Biochemist: The target is the EssD-like domain-containing protein of a type VII secretion system from Clostridia, possibly just one domain of it.

Target sequence: MAECGRAMIKTSWKKANEDDEKDDYSSITPTGFKQQKYNTNTIPGGYLYHRCHIIAWKLGGIDVDKRNIMTGTQSFNINGMKQFEDQVYNYLKENQTNHVLYRVTPYFEGENKLANGVNIEAYSIEDNGKLQFNVYVYNVQNGIIINYATGESKLEK

Starting 92-residue minibinder: NLREVLHDNFRELYSELEAAGLYEPGKPFGEEDAEEFLRLFREFLREKGFSEEDIDAAVERLRREKAESVEENGGEDPTFIDFLFFLILLLQ

Computed backbone of the complex, before any changes:
Amino acid sequence: MAECGRAMIKTSWKKANEDDEKDDYSSITPTGFKQQKYNTNTIPGGYLYHRCHIIAWKLGGIDVDKRNIMTGTQSFNINGMKQFEDQVYNYLKENQTNHVLYRVTPYFEGENKLANGVNIEAYSIEDNGKLQFNVYVYNVQNGIIINYATGESKLEK
Amino acid sequence: NLREVLHDNFRELYSELEAAGLYEPGKPFGEEDAEEFLRLFREFLREKGFSEEDIDAAVERLRREKAESVEENGGEDPTFIDFLFFLILLLQ
């Protein structure tokens, strides 16, 4: 089950091509991973769900920990999460000695298997919050109806 | 005033808390660590000239945030990172 991820992010990141990157976190099946393939006009590449890091690999997230992996739609991963992960990444690239207080909290309603979304919070320490945000990223896909209790899905029309 | 002082000095406060050994990757953060966090926060505010009444009020807000966090997370204690976010709420 994916859990809240908490970190003080800093420039000393694990390289994306270190041996741990080749670790097969695809062997982790997060809750609600009821994968379905749709027409590529609906979902580029066809597949609805990705295994998504709670704390991204490029920010120092642990690759093979099931607590750091959740089920997210392609849109959630690529359009939602990435824009905020990139803000933190780029901030630290320009401010290499600085630190970013960072927390990602997945929201599961009741006993649902699939998170409705995540809350992402960031605060840059050394400049008293020049980078800061508190946002909610919705776990949704345009054109797809998702049953958050199970992860099952179908075309909206 | 508390919000302004905390905003202007958050980096200093963080540095003091880190130097006290309250944050280390993989280190458990328990009740004794939480009380030390609060003690250092009190000393920080005292050094900035706040009255004991104002200090008590600020610390009580953090204790409420801790209690709410425990309740929301099934009894799981907040971490050092969570306490830093409680401080950020005072900036709001």
């Amino acid at each position: 089950m994916a859990e809240c991820g908490r970190a003080m992010i800093k420039t000393s990141w694990k390289k994306a091509n270190e041996d741990d990157e080749k670790d097969d976190y695809s062997s982790i099946t997060p809750t609600g991973f009821k994968q379905q393939k749709y027409n590529t006009n609906t979902i580029p590449g066809g597949y609805l769900y990705h295994r998504c890091h709670i704390i991204a690999w490029k920010l120092g997230g642990i690759d093979v920990d099931k607590r750091n992996i959740m089920t997210g739609t392609q849109s959630f991963n690529i359009n939602g999460m990435k824009q905020f992960e990139d803000q933190v990444y780029n901030y630290l690239k320009e401010n290499q000695t600085n630190h970013v207080l960072y927390r990602v909290t997945p929201y599961f309603e009741g006993e649902n298997k699939l998170a409705n979304g995540v809350n992402i919070e960031a605060y840059s320490i050394e400049d008293n919050g020049k980078l800061q945000f508190n946002v909610y990223v919705y776990n949704v896909q345009n054109g797809i109806i998702i049953n958050y209790a199970t992860g099952e899905s179908k075309l909206e029309k | 005033n508390l919000r302004e002082v905390l905003h202007d000095n958050f980096r200093e406060l963080y540095s003091e808390l880190e130097a006290a050994g309250l944050y280390e990757p993989g280190k458990p953060f328990g009740e004794e660590d939480a009380e030390e966090f609060l003690r250092l926060f009190r000393e920080f505010l005292r050094e900035k000239g706040f009255s004991e009444e104002d200090i008590d009020a600020a610390v009580e807000r953090l204790r409420r945030e801790k209690a709410e966090s425990v309740e929301e997370n099934g009894g799981e204690d907040p971490t050092f990172i969570d306490f830093l976010f409680f401080l950020i709420l005072l900036l709001q």

Where does the binder sit?

Structural biologist: On target strands bearing Met8, Leu101, Arg103 and Tyr123, and loops bearing Arg6, Ile125 and Asn128, mainly through its first and fourth helices. All structures and binding effects here come from computation, not measurement.

Biochemist: What do His7Lys and Phe85Trp together do to affinity?

Structural biologist: They sharply reduce predicted affinity. Binder His7, in helix 1, makes a backbone hydrogen bond to target Asn128, while Phe85, in helix 4, lies against target Leu101, Tyr102, Arg103 and Glu121. The variant cannot be placed reliably, and neither substitution can be blamed alone. The start remains the working design.

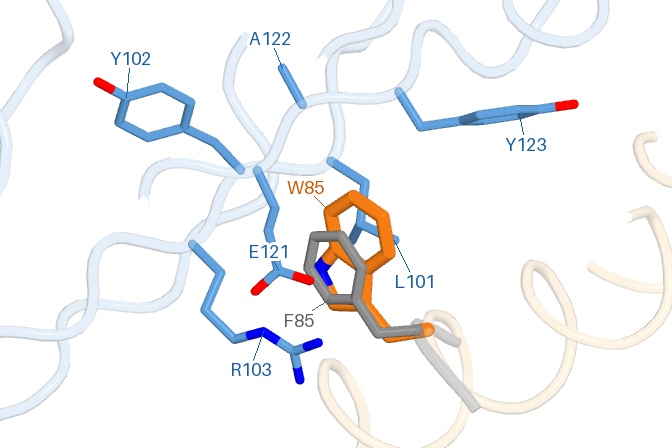
Phe85Trp near target Leu101, Arg103 and Glu121, with the old side chain gray, the new one orange and target residues blue. In every panel, a dashed line is a polar contact in that particular model; a bond that most other predictions lack is treated as absent in the text.

Biochemist: How does Arg11Ser with Leu91Gln compare with the working design?

Structural biologist: It far outperforms it in the predictions, so both substitutions are kept. In helix 1, Ser11 retains arginine's contact with target Glu126 and gains a backbone hydrogen bond to Asn128, as do binder Asp8 and Phe10. In helix 4, Gln91 touches target Tyr123 like leucine but adds a hydrogen bond. The smaller serine may let its helix settle closer.

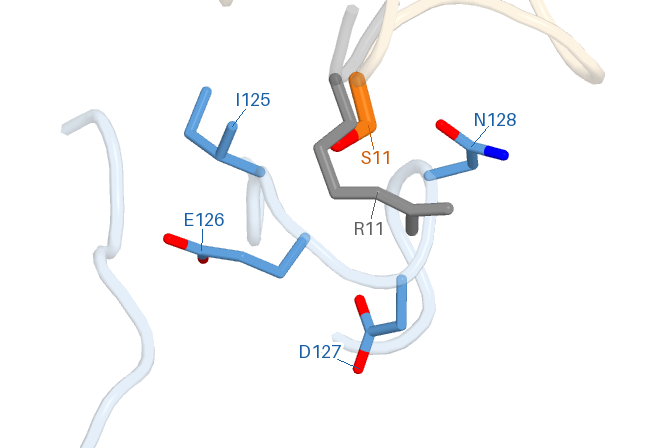
Arg11Ser beside target Ile125, Glu126, Asp127 and Asn128.

Biochemist: Is the Tyr23Ala, Ile81Glu variant worth synthesizing for tighter binding?

Structural biologist: No, it is expected to bind worse. Binder loop residue 23 loses target Met8. Position 81, in helix 4, keeps target Leu101 but loses Arg6 and Ala7, and binder Thr79 also leaves Arg6. Both substitutions remove nonpolar surface, which may explain it.

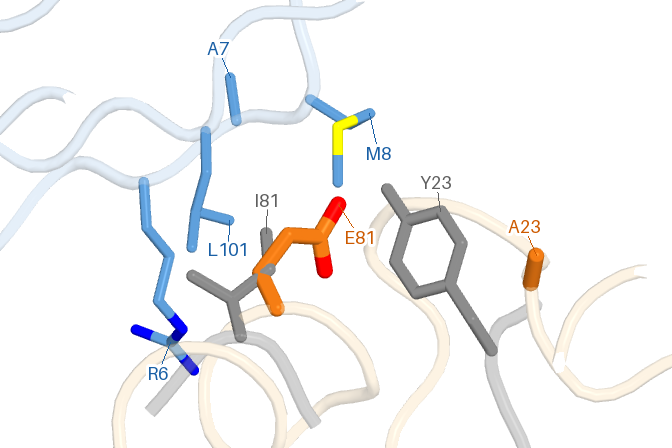
Ile81Glu and Tyr23Ala with target Arg6, Ala7, Met8 and Leu101.

Biochemist: Imagine changing only Asp8Glu and Phe10Tyr. How would affinity compare?

Structural biologist: Predicted affinity is roughly unchanged, and neither is adopted. Both helix 1 positions keep their backbone hydrogen bonds to target Asn128, and either ring rests on target Tyr123 and Ile125. The extra methylene and hydroxyl seem tolerated.

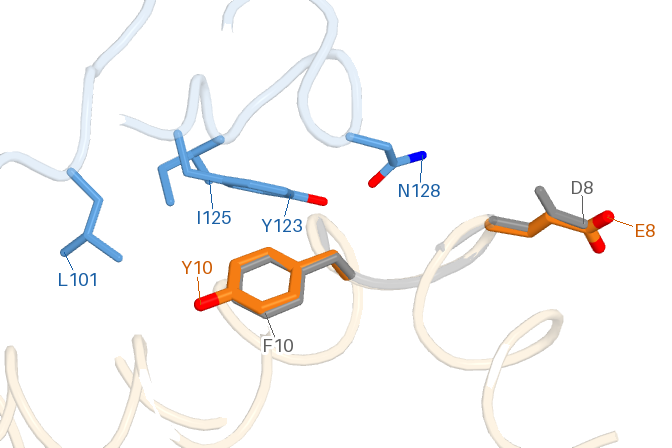
Phe10Tyr and Asp8Glu with target Leu101, Tyr123, Ile125 and Asn128.

Biochemist: Rate His7Gln with Gln91Leu: helps, hurts or neutral?

Structural biologist: It hurts predicted binding badly. Binder position 7 only grazes target Tyr123 and Asn128 either way. Leu91 still touches target Tyr123, but its side chain cannot hydrogen-bond, a plausible cause that this pair doesn't isolate.

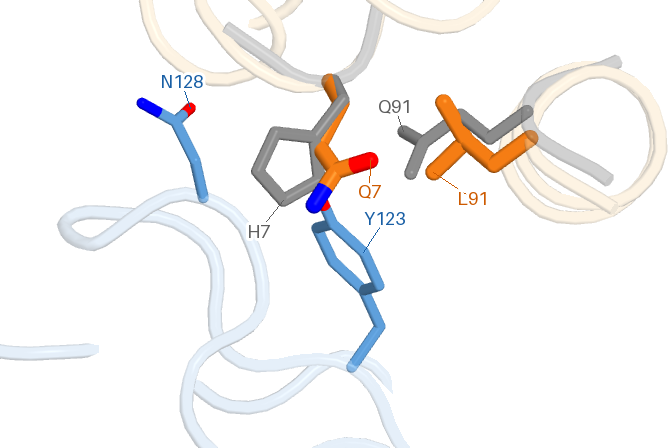
Gln91Leu and His7Gln near target Tyr123 and Asn128.

Biochemist: Do His7Tyr and Phe85Met reduce affinity?

Structural biologist: Yes, the computed drop is large, leaving no dependable bound structure. Flexible methionine may replace the flat ring poorly against the target strands, though the bulkier tyrosine could also contribute.

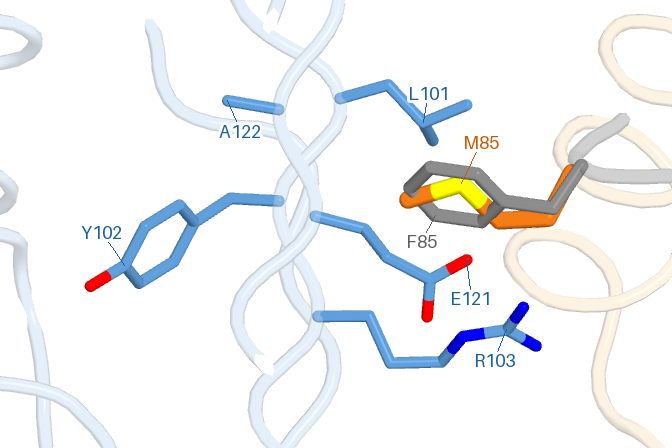
Phe85Met with target Leu101, Tyr102, Arg103 and Glu121.

Biochemist: What do Asp82Glu and Phe85Val do?

Structural biologist: They greatly reduce predicted affinity, and the binder's position becomes uncertain. Asp82, in helix 4, forms salt bridges with target Arg6 and Arg103. Glutamate keeps the charge but may misplace it, while valine removes the neighboring ring.

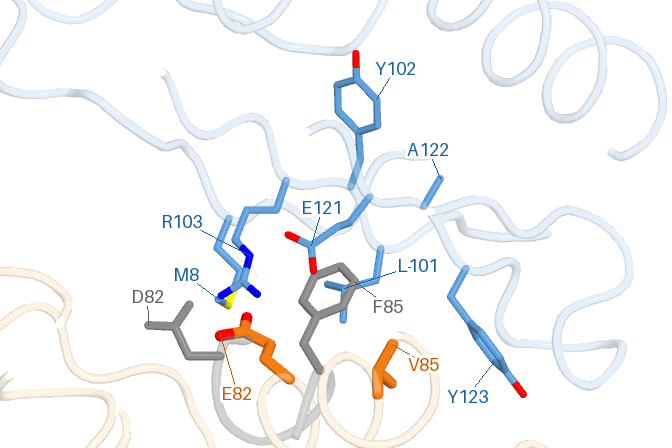
Phe85Val and Asp82Glu with target Met8, Leu101, Arg103 and Glu121.

Biochemist: How does Thr79Val with Leu84Glu compare?

Structural biologist: It falls far short of the working design, with no reliable modelled complex. Binder Thr79, in a loop, normally touches target Arg6, and Leu84, in helix 4, meets target Leu101. A charge against that leucine is probably costly, although losing threonine's hydroxyl may matter too.

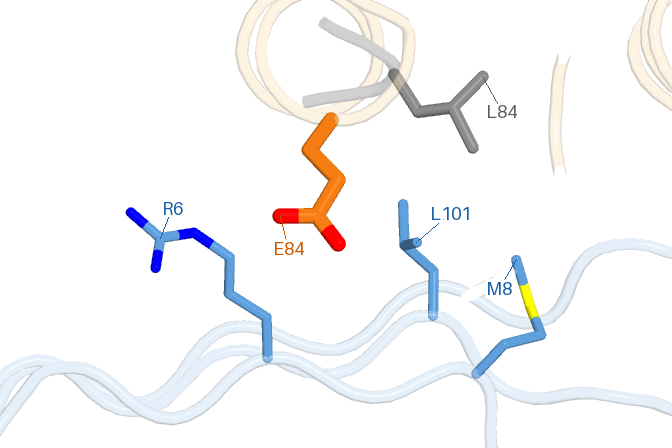
Leu84Glu, laid onto the earlier design's pose, near target Arg6, Met8 and Leu101.

Biochemist: Is Tyr14Thr with Asp82Trp worth making?

Structural biologist: No, predicted binding is far worse, with no clear placement. Tyr14, in helix 1, covers target Met8 and Ile125, which threonine may not reach. Tryptophan adds bulk and cannot pair with the target arginines as aspartate does.

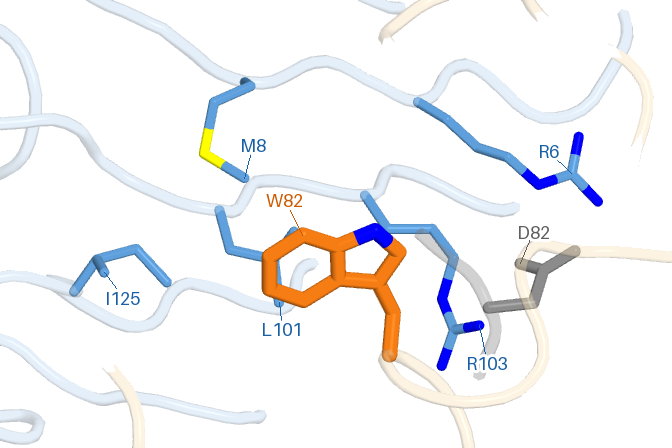
Asp82Trp, laid onto the earlier design's pose, near target Arg6, Met8 and Arg103.

Biochemist: Suppose the only difference is His7Lys. How would affinity compare?

Structural biologist: It is predicted to be higher, and Lys7 joins the working design. Like histidine, it merely brushes target Tyr123 and Asn128, so the contacts don't explain the gain.

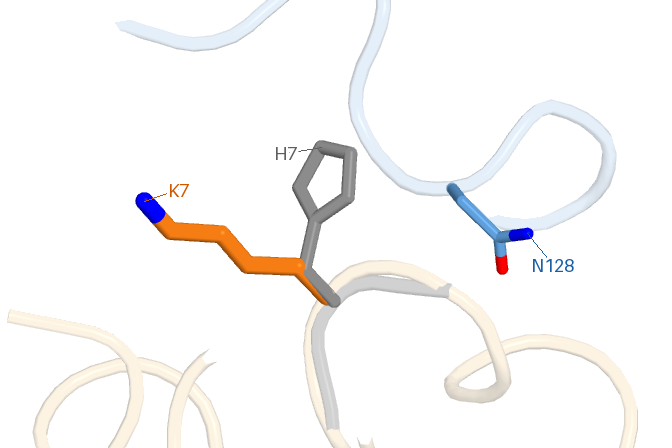
His7Lys beside target Asn128.

Biochemist: Does Glu4Ala with Phe85Trp help, hurt or do nothing?

Structural biologist: It hurts modelled binding. Position 4, in helix 1, has no lasting target contact either way. Trp85 keeps phenylalanine's partners and adds target Ala122 and Tyr123, but binder Asp82 loses its salt bridge to target Arg103, and Thr79 loses target Arg6. The larger ring may displace its neighbors.

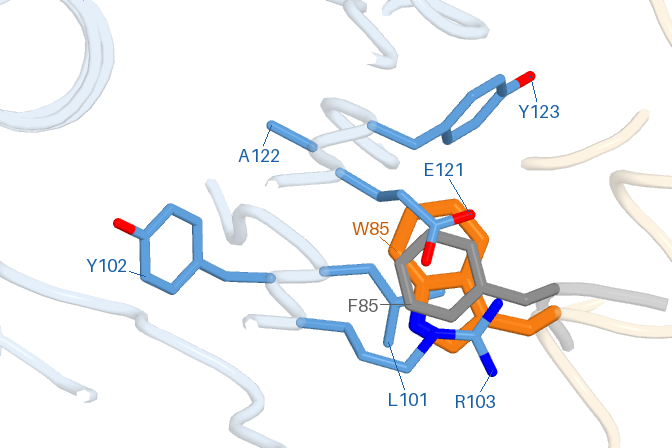
Phe85Trp with target Leu101, Arg103, Ala122 and Tyr123.

Biochemist: Do Lys7Asn and Tyr23Phe reduce affinity?

Structural biologist: Yes, steeply, by prediction. Asn7 gives up the positive charge and a glancing contact with target Tyr123, while Phe23 still meets target Met8. Such small contact changes don't account for the loss.

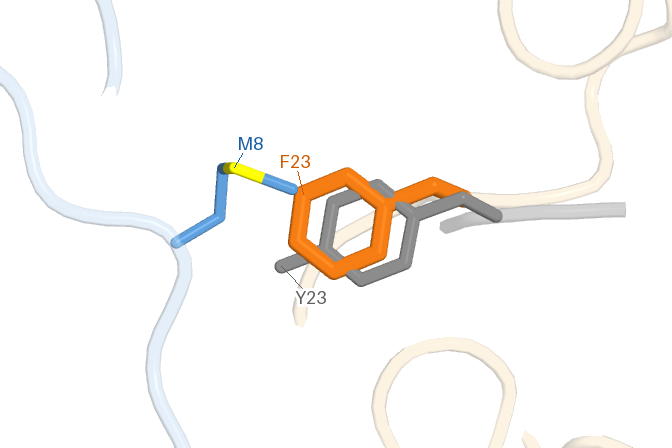
Tyr23Phe beside target Met8.

Biochemist: What is the effect of Tyr14Ile with Phe85Ala?

Structural biologist: A large fall in predicted affinity, with no trustworthy bound arrangement. The binder loses the rings covering target Met8 and Ile125 and the patch around Leu101, and the smaller replacements probably leave gaps.

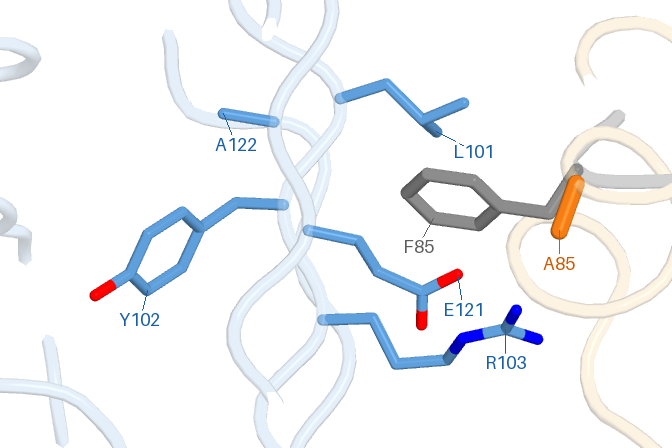
Phe85Ala, laid onto the earlier design's pose, near target Leu101, Arg103 and Glu121.

Biochemist: How does Phe85Val alone compare with the working design?

Structural biologist: It falls far short in predicted binding and finds no convincing position on the target. This isolates binder residue 85: short, branched valine apparently cannot span target Leu101, Tyr102, Arg103 and Glu121 as phenylalanine does, despite being hydrophobic.

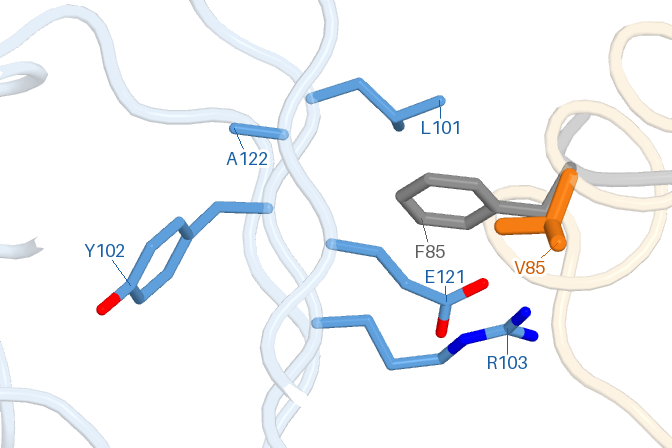
Phe85Val, laid onto the earlier design's pose, near target Leu101, Tyr102, Arg103 and Glu121.

Biochemist: Is Gln91Asn worth synthesizing?

Structural biologist: No, it is expected to bind far worse. The hydrogen bond to target Tyr123 disappears and little contact remains. Asparagine has the same amide on a shorter arm, while leucine has reach without the amide, so this position seems to need both.

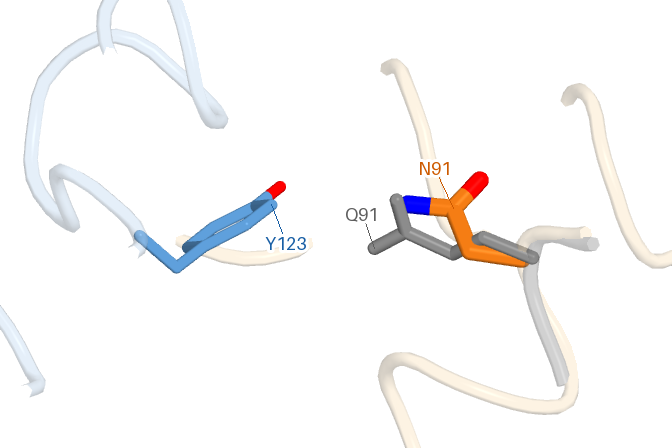
Gln91Asn beside target Tyr123.

Biochemist: Imagine the working design with Asp8Asn and Pro25Glu. How would affinity compare?

Structural biologist: Predicted affinity is higher, and both are kept. Asn8 retains the backbone hydrogen bond to target Asn128. Loop residue Glu25 forms a salt bridge with target Lys15, where proline has no steady partner. Binder Tyr14 gains a hydrogen bond and Glu18 a salt bridge to target Lys10, and Phe10 reaches target Leu101. Meanwhile binder Tyr14 and Tyr23 leave target Met8, and Thr79 leaves target Arg6. The new charge pairing may drive this shift, but neither substitution is isolated.

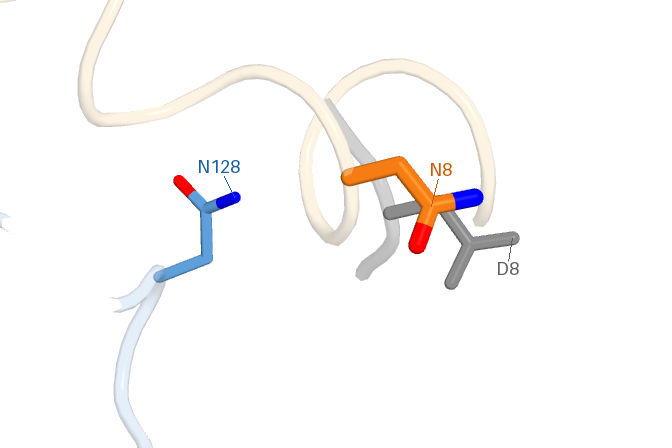
Asp8Asn beside target Asn128.

Biochemist: Which design is best overall?

Structural biologist: The one carrying His7Lys, Asp8Asn, Arg11Ser, Pro25Glu and Leu91Gln. It is predicted to bind far better than the start, with a confidently modelled interface.

Its sequence: NLREVLKNNFSELYSELEAAGLYEEGKPFGEEDAEEFLRLFREFLREKGFSEEDIDAAVERLRREKAESVEENGGEDPTFIDFLFFLILLQQ

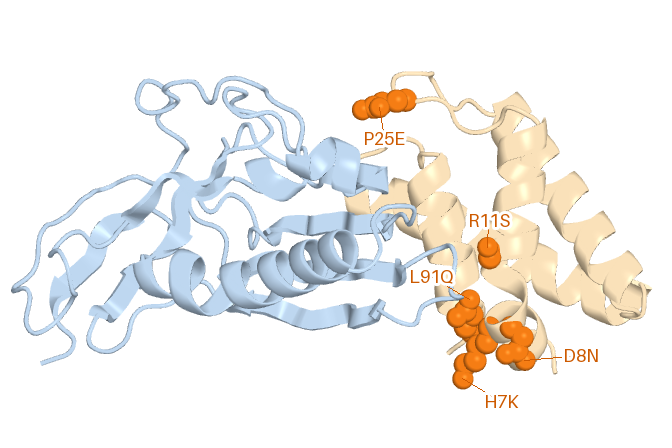
The whole final complex, target pale blue and binder pale orange, with side chains that differ from the start as orange spheres.

Biochemist: So what does this target want from a binder?

Structural biologist: On helix 4, the predictions favor phenylalanine at 85 over target Leu101, Arg103 and Glu121, and glutamine at 91 hydrogen-bonding to target Tyr123. Single substitutions support both, as well as lysine at binder position 7.

Paired substitutions suggest keeping binder Ile81 and Leu84 nonpolar, Asp82 against target Arg6 and Arg103, and tyrosines at binder positions 14 and 23. They also favor a small Ser11 beside the target's Asn128 loop and an acidic Glu25 facing target Lys15, while binder positions 8 and 10 tolerate conservative changes.

The predictions disfavor shrinking Phe85 or shortening Gln91 and, less certainly, enlarging Phe85, replacing Asp82 or putting acids on the nonpolar face of helix 4.